Substitutions in a minibinder against bacterial ribonuclease H

This site on bacterial ribonuclease H asks a binder to cover exposed tryptophans while accommodating the charged side chains around them. Aromatic rings offer surface for nonpolar contact, but a charge buried alongside them without a partner is generally costly. The starting design is a 79-residue minibinder with three helices. All structures and outcomes below are computed, and none has been confirmed by experiment.

Target sequence: MPELFAYTDGACSGNPGPGGWGALLQAKNGEDVVKERELYGGEADTTNNRMELLAAINALEALDRPSTLTVVTDSAYVKGGITEWMWGWKKRGWKTSTKKPVKNVDLWQRLDAAAQRHQVTWEWVKGHAGHPENERADELARRGMAPFKG

Starting binder sequence: MKSFKEQMLELWKEFSEVNERYYKGELSEEDAFKETDKILEKMEKVLKENGRESSKDEPDMEQEIMKFGDMHPEYYKRR

Computed backbone of the complex, before any changes:
């Protein structure tokens, strides 16, 4: 049975400013890619962290059926939210420890819902470490951003 | 006397250890919540004492704690 991967990346020109997100979905048998999809999009006035979240969200939402996959991100923000913070946010009804709204809560809630439909393993990679799939996700994010850079 | 960075790193290690124990099933959700809240309060105090506080009308101090954790790659070892 092929293993499913989602390689995700966000980009932003200015912060805030024009941004894009990219996701490369691949089904692999060992080292062989047997199927892939490229996804991307952009926004005129956004932040890098929002684009990193959208990349993961759109990758997961693109899957029609409950799936087992690895989502790869170079975002410490996404990884930290998932592994350190989100369970507490959910416990507090999506408020911070000082009872303020969670920043980017709209996307965090969407990511949580999308991930719950699947069996997701999150893999953090150091950004721009020379992995071809991550470089493709980066190019997709910049492609998504291009129409918004004016 | 411990520096700002040393104080924050020690508190962050404690925070991540509680989260890890929770995910391993070694702590109940209630106990993990209580322990992490105490640690977050200590982190907030350290930030305020070092001039990194938000004003009464500004975004939450938790965002500053998140930024600190995200800037220190030694925490990326936890999955």
């Amino acid at each position: 049975m092929p293993e499913l991967f989602a390689y995700t990346d966000g980009a932003c020109s200015g912060n805030p400013g024009p941004g894009g997100w990219g996701a490369l979905l691949q089904a692999k048998n060992g080292e062989d890619v047997v199927k892939e999809r490229e996804l991307y999009g952009g926004e005129a006035d956004t932040t890098n962290n929002r684009m990193e979240l959208l990349a993961a969200i759109n990758a997961l939402e693109a899957l029609d059926r409950p799936s087992t996959l690895t989502v790869v991100t170079d975002s410490a923000y996404v990884k930290g939210g998932i592994t350190e913070w989100m369970w507490g946010w959910k416990k507090r009804g999506w408020k911070t420890s000082t009872k303020k709204p969670v920043k980017n809560v709209d996307l965090w809630q969407r990511l949580d819902a999308a991930a719950q439909r699947h069996q997701v393993t999150w893999e953090w990679v150091k950004g721009h470490a020379g992995h071809p799939e991550n470089e493709r996700a980066d190019e997709l994010a910049r492609r998504g951003m291009a129409p918004f850079k004016g | 006397m411990k520096s700002f960075k040393e104080q924050m790193l020690e508190l962050w290690k404690e925070f991540s250890e509680v989260n890890e124990r929770y995910y391993k099933g070694e702590l109940s959700e209630e106990d993990a919540f209580k322990e992490t809240d105490k640690i977050l309060e200590k982190m907030e105090k350290v930030l305020k004492e070092n001039g990194r506080e938000s004003s009464k009308d500004e975004p939450d101090m938790e965002q500053e704690i998140m930024k600190f954790g995200d800037m220190h790659p030694e925490y990326y070892k936890r999955r």

All substitutions are in the binder. Each mutant is made from the incumbent, the best design so far, and is discarded unless it improves on it. Substitutions come in pairs, so their individual effects can only be inferred.

Mutant 1. Trp12Arg/Asn19Arg appears strongly detrimental to predicted binding. In the binder's first helix, Trp12 rests against target Trp85, while Asn19 hydrogen-bonds to target Glu84 and Trp87. The mutant cannot be placed reliably, so its contacts are unknown. Long, charged arginines are plausibly poor replacements for an aromatic ring and a compact amide. The starting design remains the incumbent.

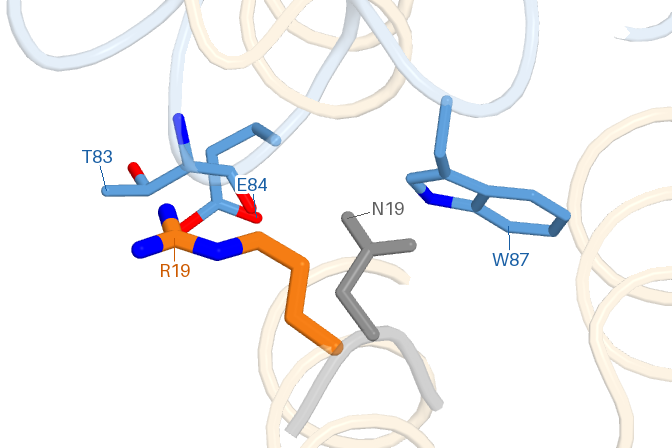
Asn19Arg near target Thr83, Glu84 and Trp87, overlaid on the earlier pose, with the old side chain gray, the new one orange and target residues blue. In every panel, a dashed line is a polar contact in that particular model; the text goes by what most predictions agree on, which may be fewer bonds.

Mutant 2. In complex with the target, the Ser16Arg/Glu35Leu variant is predicted to bind more favorably than the incumbent. In the first helix, serine's hydrogen bond to target Glu84 gives way to a salt bridge and side-chain contact from arginine, although binder Asn19 loses its hydrogen bonds to that glutamate. Position 35, in the second helix, has no lasting target contact before or after. The new charge pair is the likelier explanation, and both substitutions are carried forward.

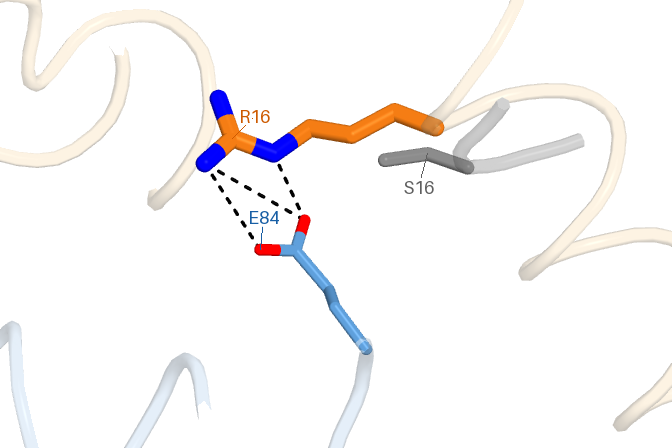
Ser16Arg beside target Glu84.

Mutant 3. Tyr23Arg/Asp70Glu registers as a large gain in predicted affinity. In the first helix, Arg23 trades tyrosine's contact with target Thr83 and Trp87 for a hydrogen bond to the Thr83 backbone. In the third, the longer Glu70 keeps target Ala76 and also reaches Tyr77. Binder Trp12 gains contact with target Glu84, and binder Tyr76 a hydrogen bond to it. Either substitution may contribute, and both enter the incumbent.

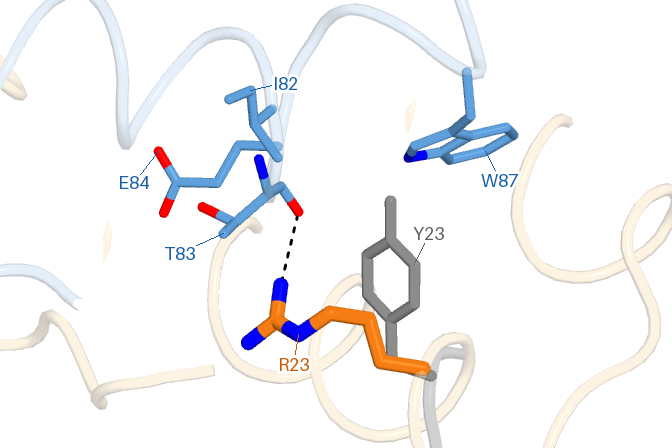
Tyr23Arg with target Ile82, Thr83, Glu84 and Trp87.

Mutant 4. Glu29Lys/Arg78Met is predicted to weaken affinity sharply. Glu29, in the second helix, lies against target Trp87 and forms a salt bridge with target Lys91. Lysine loses both interactions and leaves a positive charge beside Lys91, a likely source of repulsion. Binder loop position 78 has no persistent target contact in either form.

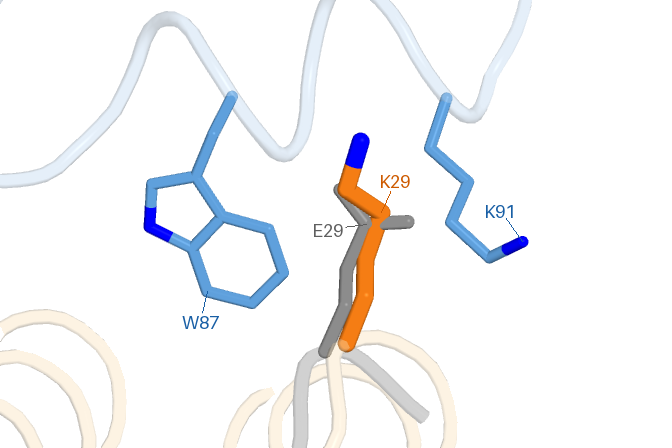
Glu29Lys with target Trp87 and Lys91.

Mutant 5. The computed effect of Met66Asn/Arg78Asn on binding is strongly negative. Met66, in the third helix, fits against target Tyr77, Trp85 and Trp89, whereas asparagine only grazes Gly80 and Trp85. The binder shifts, and its Asp60 and Glu62 lose hydrogen bonds to the target loop. A short amide probably fills this aromatic patch poorly. Position 78 again makes no lasting contact, though an indirect effect remains possible.

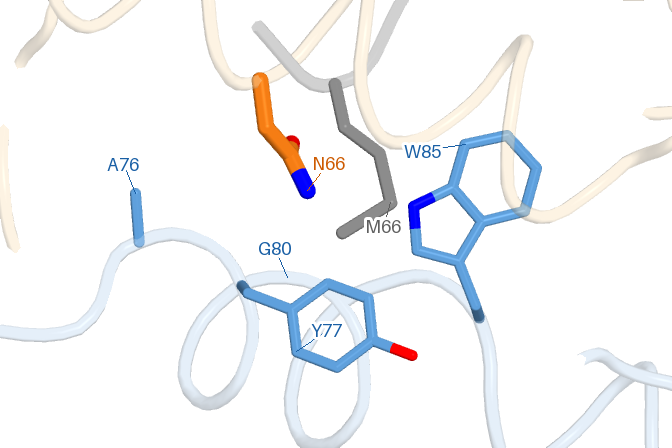
Met66Asn with target Ala76, Tyr77, Gly80 and Trp85, the old binder overlaid on the new pose.

Mutant 6. Following Glu29Lys/Glu62Asn, predicted binding is greatly reduced, and no dependable pose emerges. Glu62, in the third helix, normally contacts target Trp85 and Thr96 and hydrogen-bonds to Trp89 and Ser97, including the latter's backbone. Shorter, neutral asparagine may not sustain this network, but the charge reversal at position 29 could itself account for much of the loss.

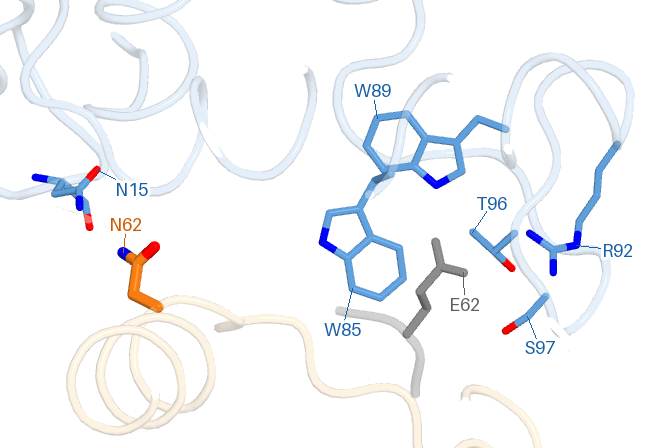
Glu62Asn overlaid on the earlier pose, near target Trp85, Trp89, Thr96 and Ser97.

Mutant 7. Glu44Ser/Glu62Trp appears highly unfavorable for modelled binding. In the second helix, Ser44 loses glutamate's hydrogen bond to target Ser97 and only brushes Thr98. Trp62 contacts target Tyr77, Gly80, Gly81, Trp85 and Trp89 but makes none of the former hydrogen bonds. The pose moves, and binder Asp60 loses its bonds to target Thr96 and Thr98. Added aromatic contact seems not to compensate for the polar links to this loop.

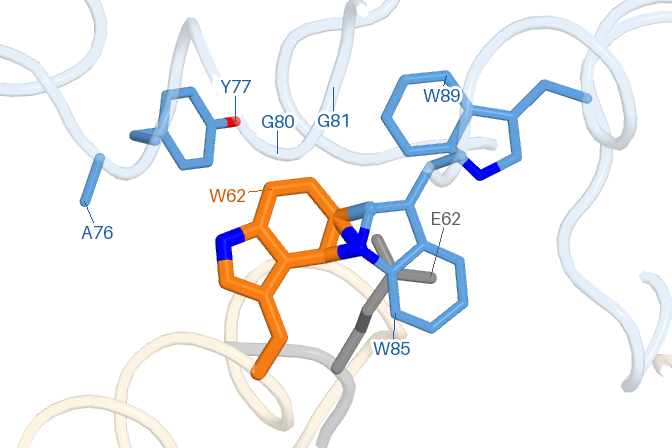
Glu62Trp with target Tyr77, Gly80, Gly81, Trp85 and Trp89, the old binder overlaid on the new pose.

Mutant 8. The Tyr22Ser/Arg23Ala variant is computed to bind far less favorably than the incumbent. These first-helix neighbors give up, respectively, contact with target Trp87 and the hydrogen bond to the target Thr83 backbone. Both replacements appear too short to engage the target. Binder Tyr76 also loses its contact with target Lys79 and its hydrogen bond to Glu84.

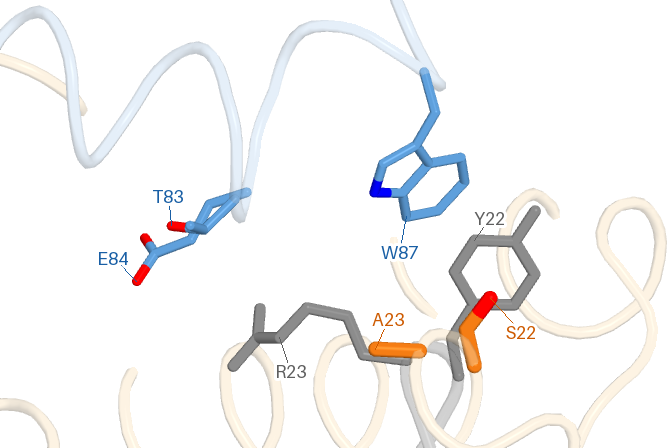
Arg23Ala and Tyr22Ser with target Thr83, Glu84 and Trp87.

Mutant 9. Tyr22Phe/Glu44Asp registers as a large loss of predicted affinity. Phe22 preserves ring contact with target Trp87. Asp44 still touches target Thr98 but no longer hydrogen-bonds to Ser97, consistent with its shorter reach. Target Glu84 regains hydrogen bonds from binder Asn19 while losing contact with binder Tyr76, so the changes extend beyond the substituted positions.

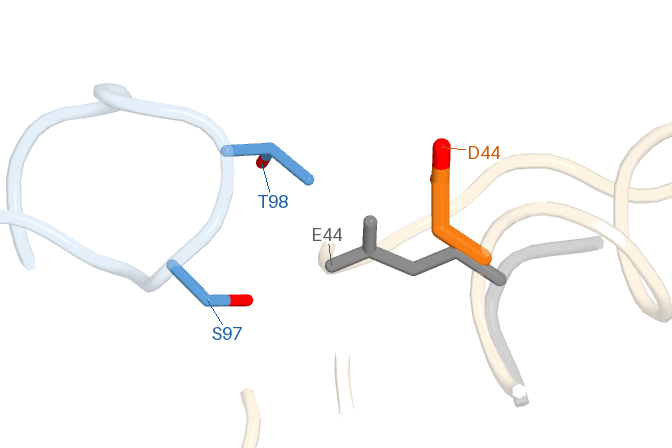
Glu44Asp with target Ser97 and Thr98.

Mutant 10. Tyr22Phe/Gln63Phe is expected to weaken affinity substantially. Phe22 still meets target Trp87, and Phe63, in the third helix, meets target Lys103 as glutamine does. These contacts do not explain the result. As in mutant 9, binder Tyr76 loses its hydrogen bond to target Glu84, so the missing hydroxyl at position 22 may matter indirectly.

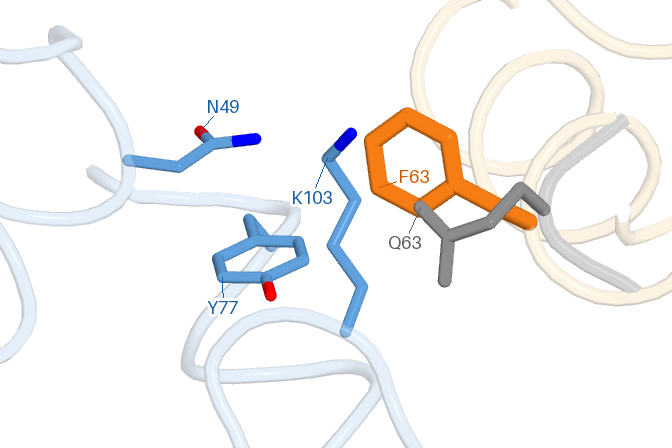
Gln63Phe with target Asn49, Tyr77 and Lys103.

Mutant 11. The predicted effect of Glu62Asp/Arg79Phe on binding is markedly negative. Asp62 retains most of glutamate's interactions but loses the hydrogen bond to the target Ser97 backbone. Binder loop position 79 moves from a marginal contact with target Trp122 to lie against Thr83. Binder Trp12 loses contact with target Glu84 and Trp85, and binder Glu44 its bond to Ser97. Side-chain length at position 62 may therefore matter even when charge is preserved.

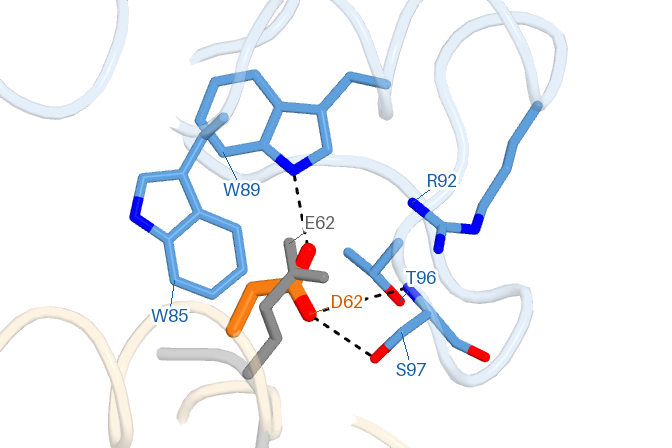
Glu62Asp with target Trp85, Trp89, Arg92, Thr96 and Ser97.

Mutant 12. With Asn19Phe/Asp37Glu, modelled binding is much reduced. Phe19 lies against target Trp87 but cannot reproduce asparagine's hydrogen bond to it, and loses contact with Glu84. Glu37, in the second helix, keeps the salt bridge to target Arg92. Binder Glu62 now pairs with that arginine too and loses a hydrogen bond to target Ser97. Either the bulky ring or the longer acid could disturb the polar network.

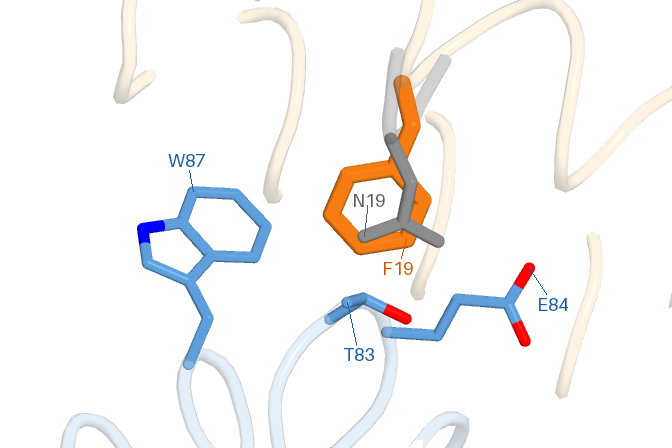
Asn19Phe with target Thr83, Glu84 and Trp87.

Mutant 13. Trp12Tyr/Arg23Glu appears very harmful to predicted binding. The smaller Tyr12 only skims target Glu84 and Trp85, where tryptophan makes firm contact. Glu23 has no lasting target contact, and its carboxylate cannot donate a hydrogen bond to the target Thr83 backbone as arginine can. Both losses plausibly contribute.

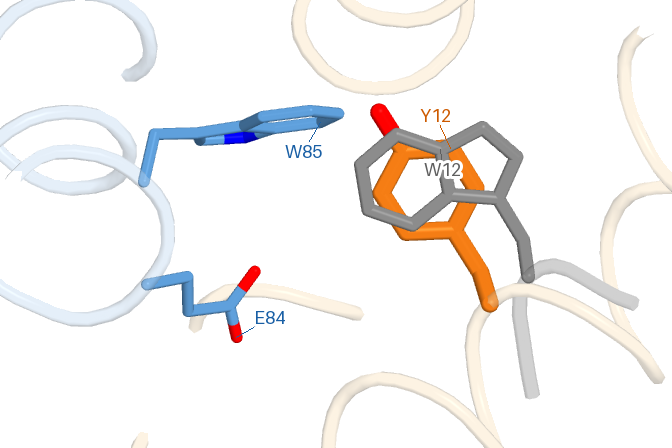
Trp12Tyr with target Glu84 and Trp85.

Mutant 14. In the modelled complex, Asp37Arg/Gln63Tyr is expected to bind much less favorably than the incumbent, and its placement is uncertain. Arginine replaces the acidic partner of target Arg92 with a like charge, which probably repels it. Tyrosine adds bulk where glutamine meets target Lys103, but its contribution cannot be separated.

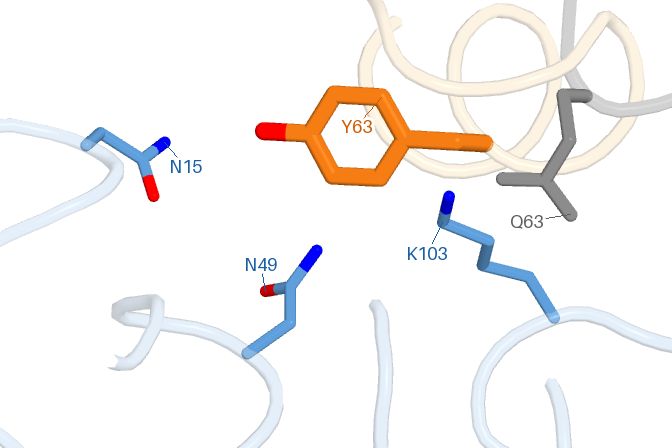
Gln63Tyr with target Asn15, Asn49 and Lys103.

Mutant 15. Asp60Tyr/Glu70Leu points to a steep drop in computed affinity. Asp60, in the loop before the binder's third helix, hydrogen-bonds to target Thr96 and Thr98 and contacts Lys100. Tyrosine gives these up and touches target Lys103 instead. Leu70 keeps contact with target Ala76 and Tyr77, so the lost loop bonds are the more evident cause, although binder Trp12 and Tyr76 also lose contacts.

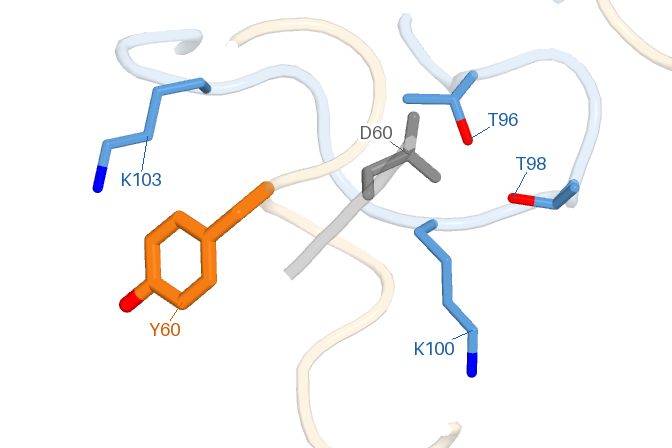
Asp60Tyr with target Thr96, Thr98, Lys100 and Lys103.

Mutant 16. Phe15Ala/Asp37Arg is predicted to weaken affinity severely, and yields no trustworthy pose. Alanine removes a first-helix ring that rests against target Trp85. Because the charge reversal opposite target Arg92 also accompanies the large loss in mutant 14, the cost of removing that ring remains unresolved.

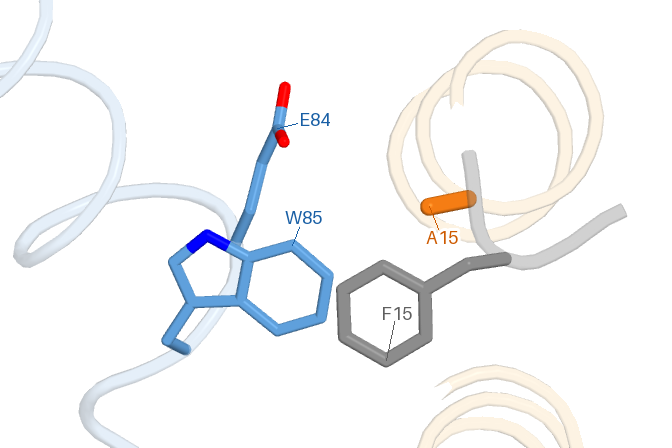
Phe15Ala with target Glu84 and Trp85.

Mutant 17. The modelled effect of Arg16Asn/Phe33Gln on binding is strongly negative, and the mutant cannot be positioned with confidence. Neutral asparagine cannot preserve the salt bridge to target Glu84. Phe33, in the second helix, spans target Trp87, Lys91 and Arg92, and glutamine probably offers too little flat, nonpolar surface to replace it.

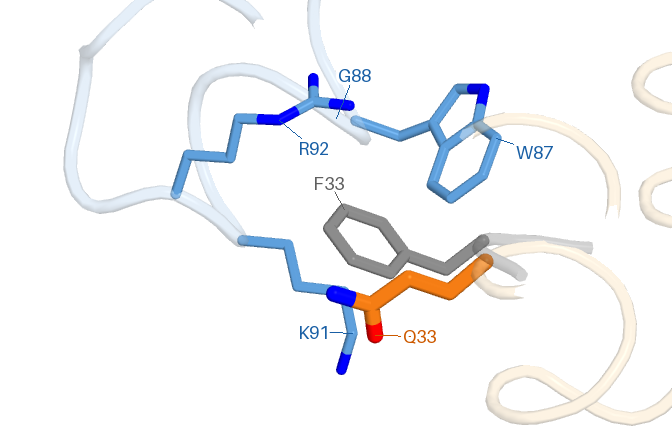
Phe33Gln overlaid on the earlier pose, with target Trp87, Gly88, Lys91 and Arg92.

Mutant 18. Following Ala32Asn/Leu40Lys, predicted binding falls sharply, with no reliable arrangement of the complex. In the second helix, Ala32 sits against target Trp87, and Leu40 against Trp85 and Ser97. Asparagine may crowd the first contact, while lysine may bury a charge at the second.

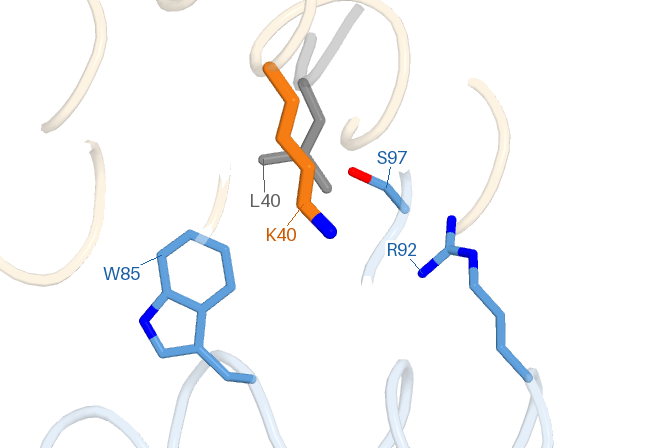
Leu40Lys with target Trp85, Arg92 and Ser97.

The best design overall is mutant 3, which carries Ser16Arg/Tyr23Arg/Glu35Leu/Asp70Glu. It is predicted to bind far better than the starting design, and its interface is modelled with confidence.

Final binder sequence: MKSFKEQMLELWKEFREVNERYRKGELSEEDAFKLTDKILEKMEKVLKENGRESSKDEPDMEQEIMKFGEMHPEYYKRR

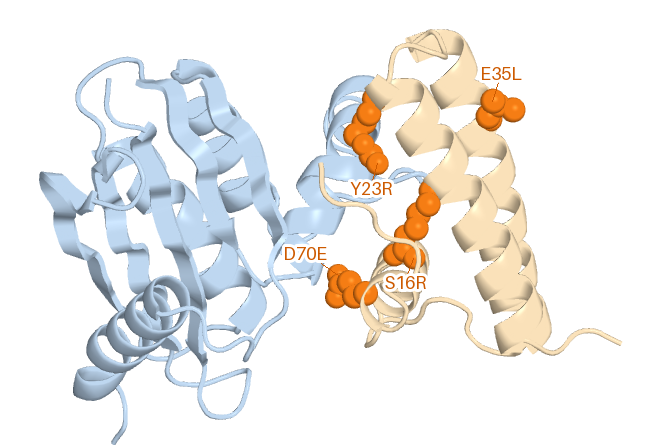
The final complex, with the target pale blue, the binder pale orange and side chains that differ from the start shown as orange spheres.

Allowing for the pairing of substitutions, the predictions favor close nonpolar cover of the target's aromatic residues. Binder Trp12, Phe15, Leu40, Ile65 and Met66 surround target Trp85, with Met66 also reaching Tyr77 and Trp89. Binder Tyr22, Ala32 and Phe33 cover target Trp87, to which the compact Asn19 adds a hydrogen bond.

Around this core, they favor complementary charge: binder Arg16 opposite target Glu84, Glu29 opposite Lys91 and Asp37 opposite Arg92. Arginine at binder position 23 reaches the target Thr83 backbone, and glutamate at 70 reaches target Tyr77. The target loop from Thr96 to Thr98 is best met by acids of particular lengths, namely binder Glu44, Asp60 and Glu62.

The predictions argue against positive charges facing target Lys91 or Arg92, smaller or more polar side chains against the tryptophans, shortened acids at binder positions 44 and 62, and aromatic rings in place of the hydrogen-bonding residues at 19, 60 and 62.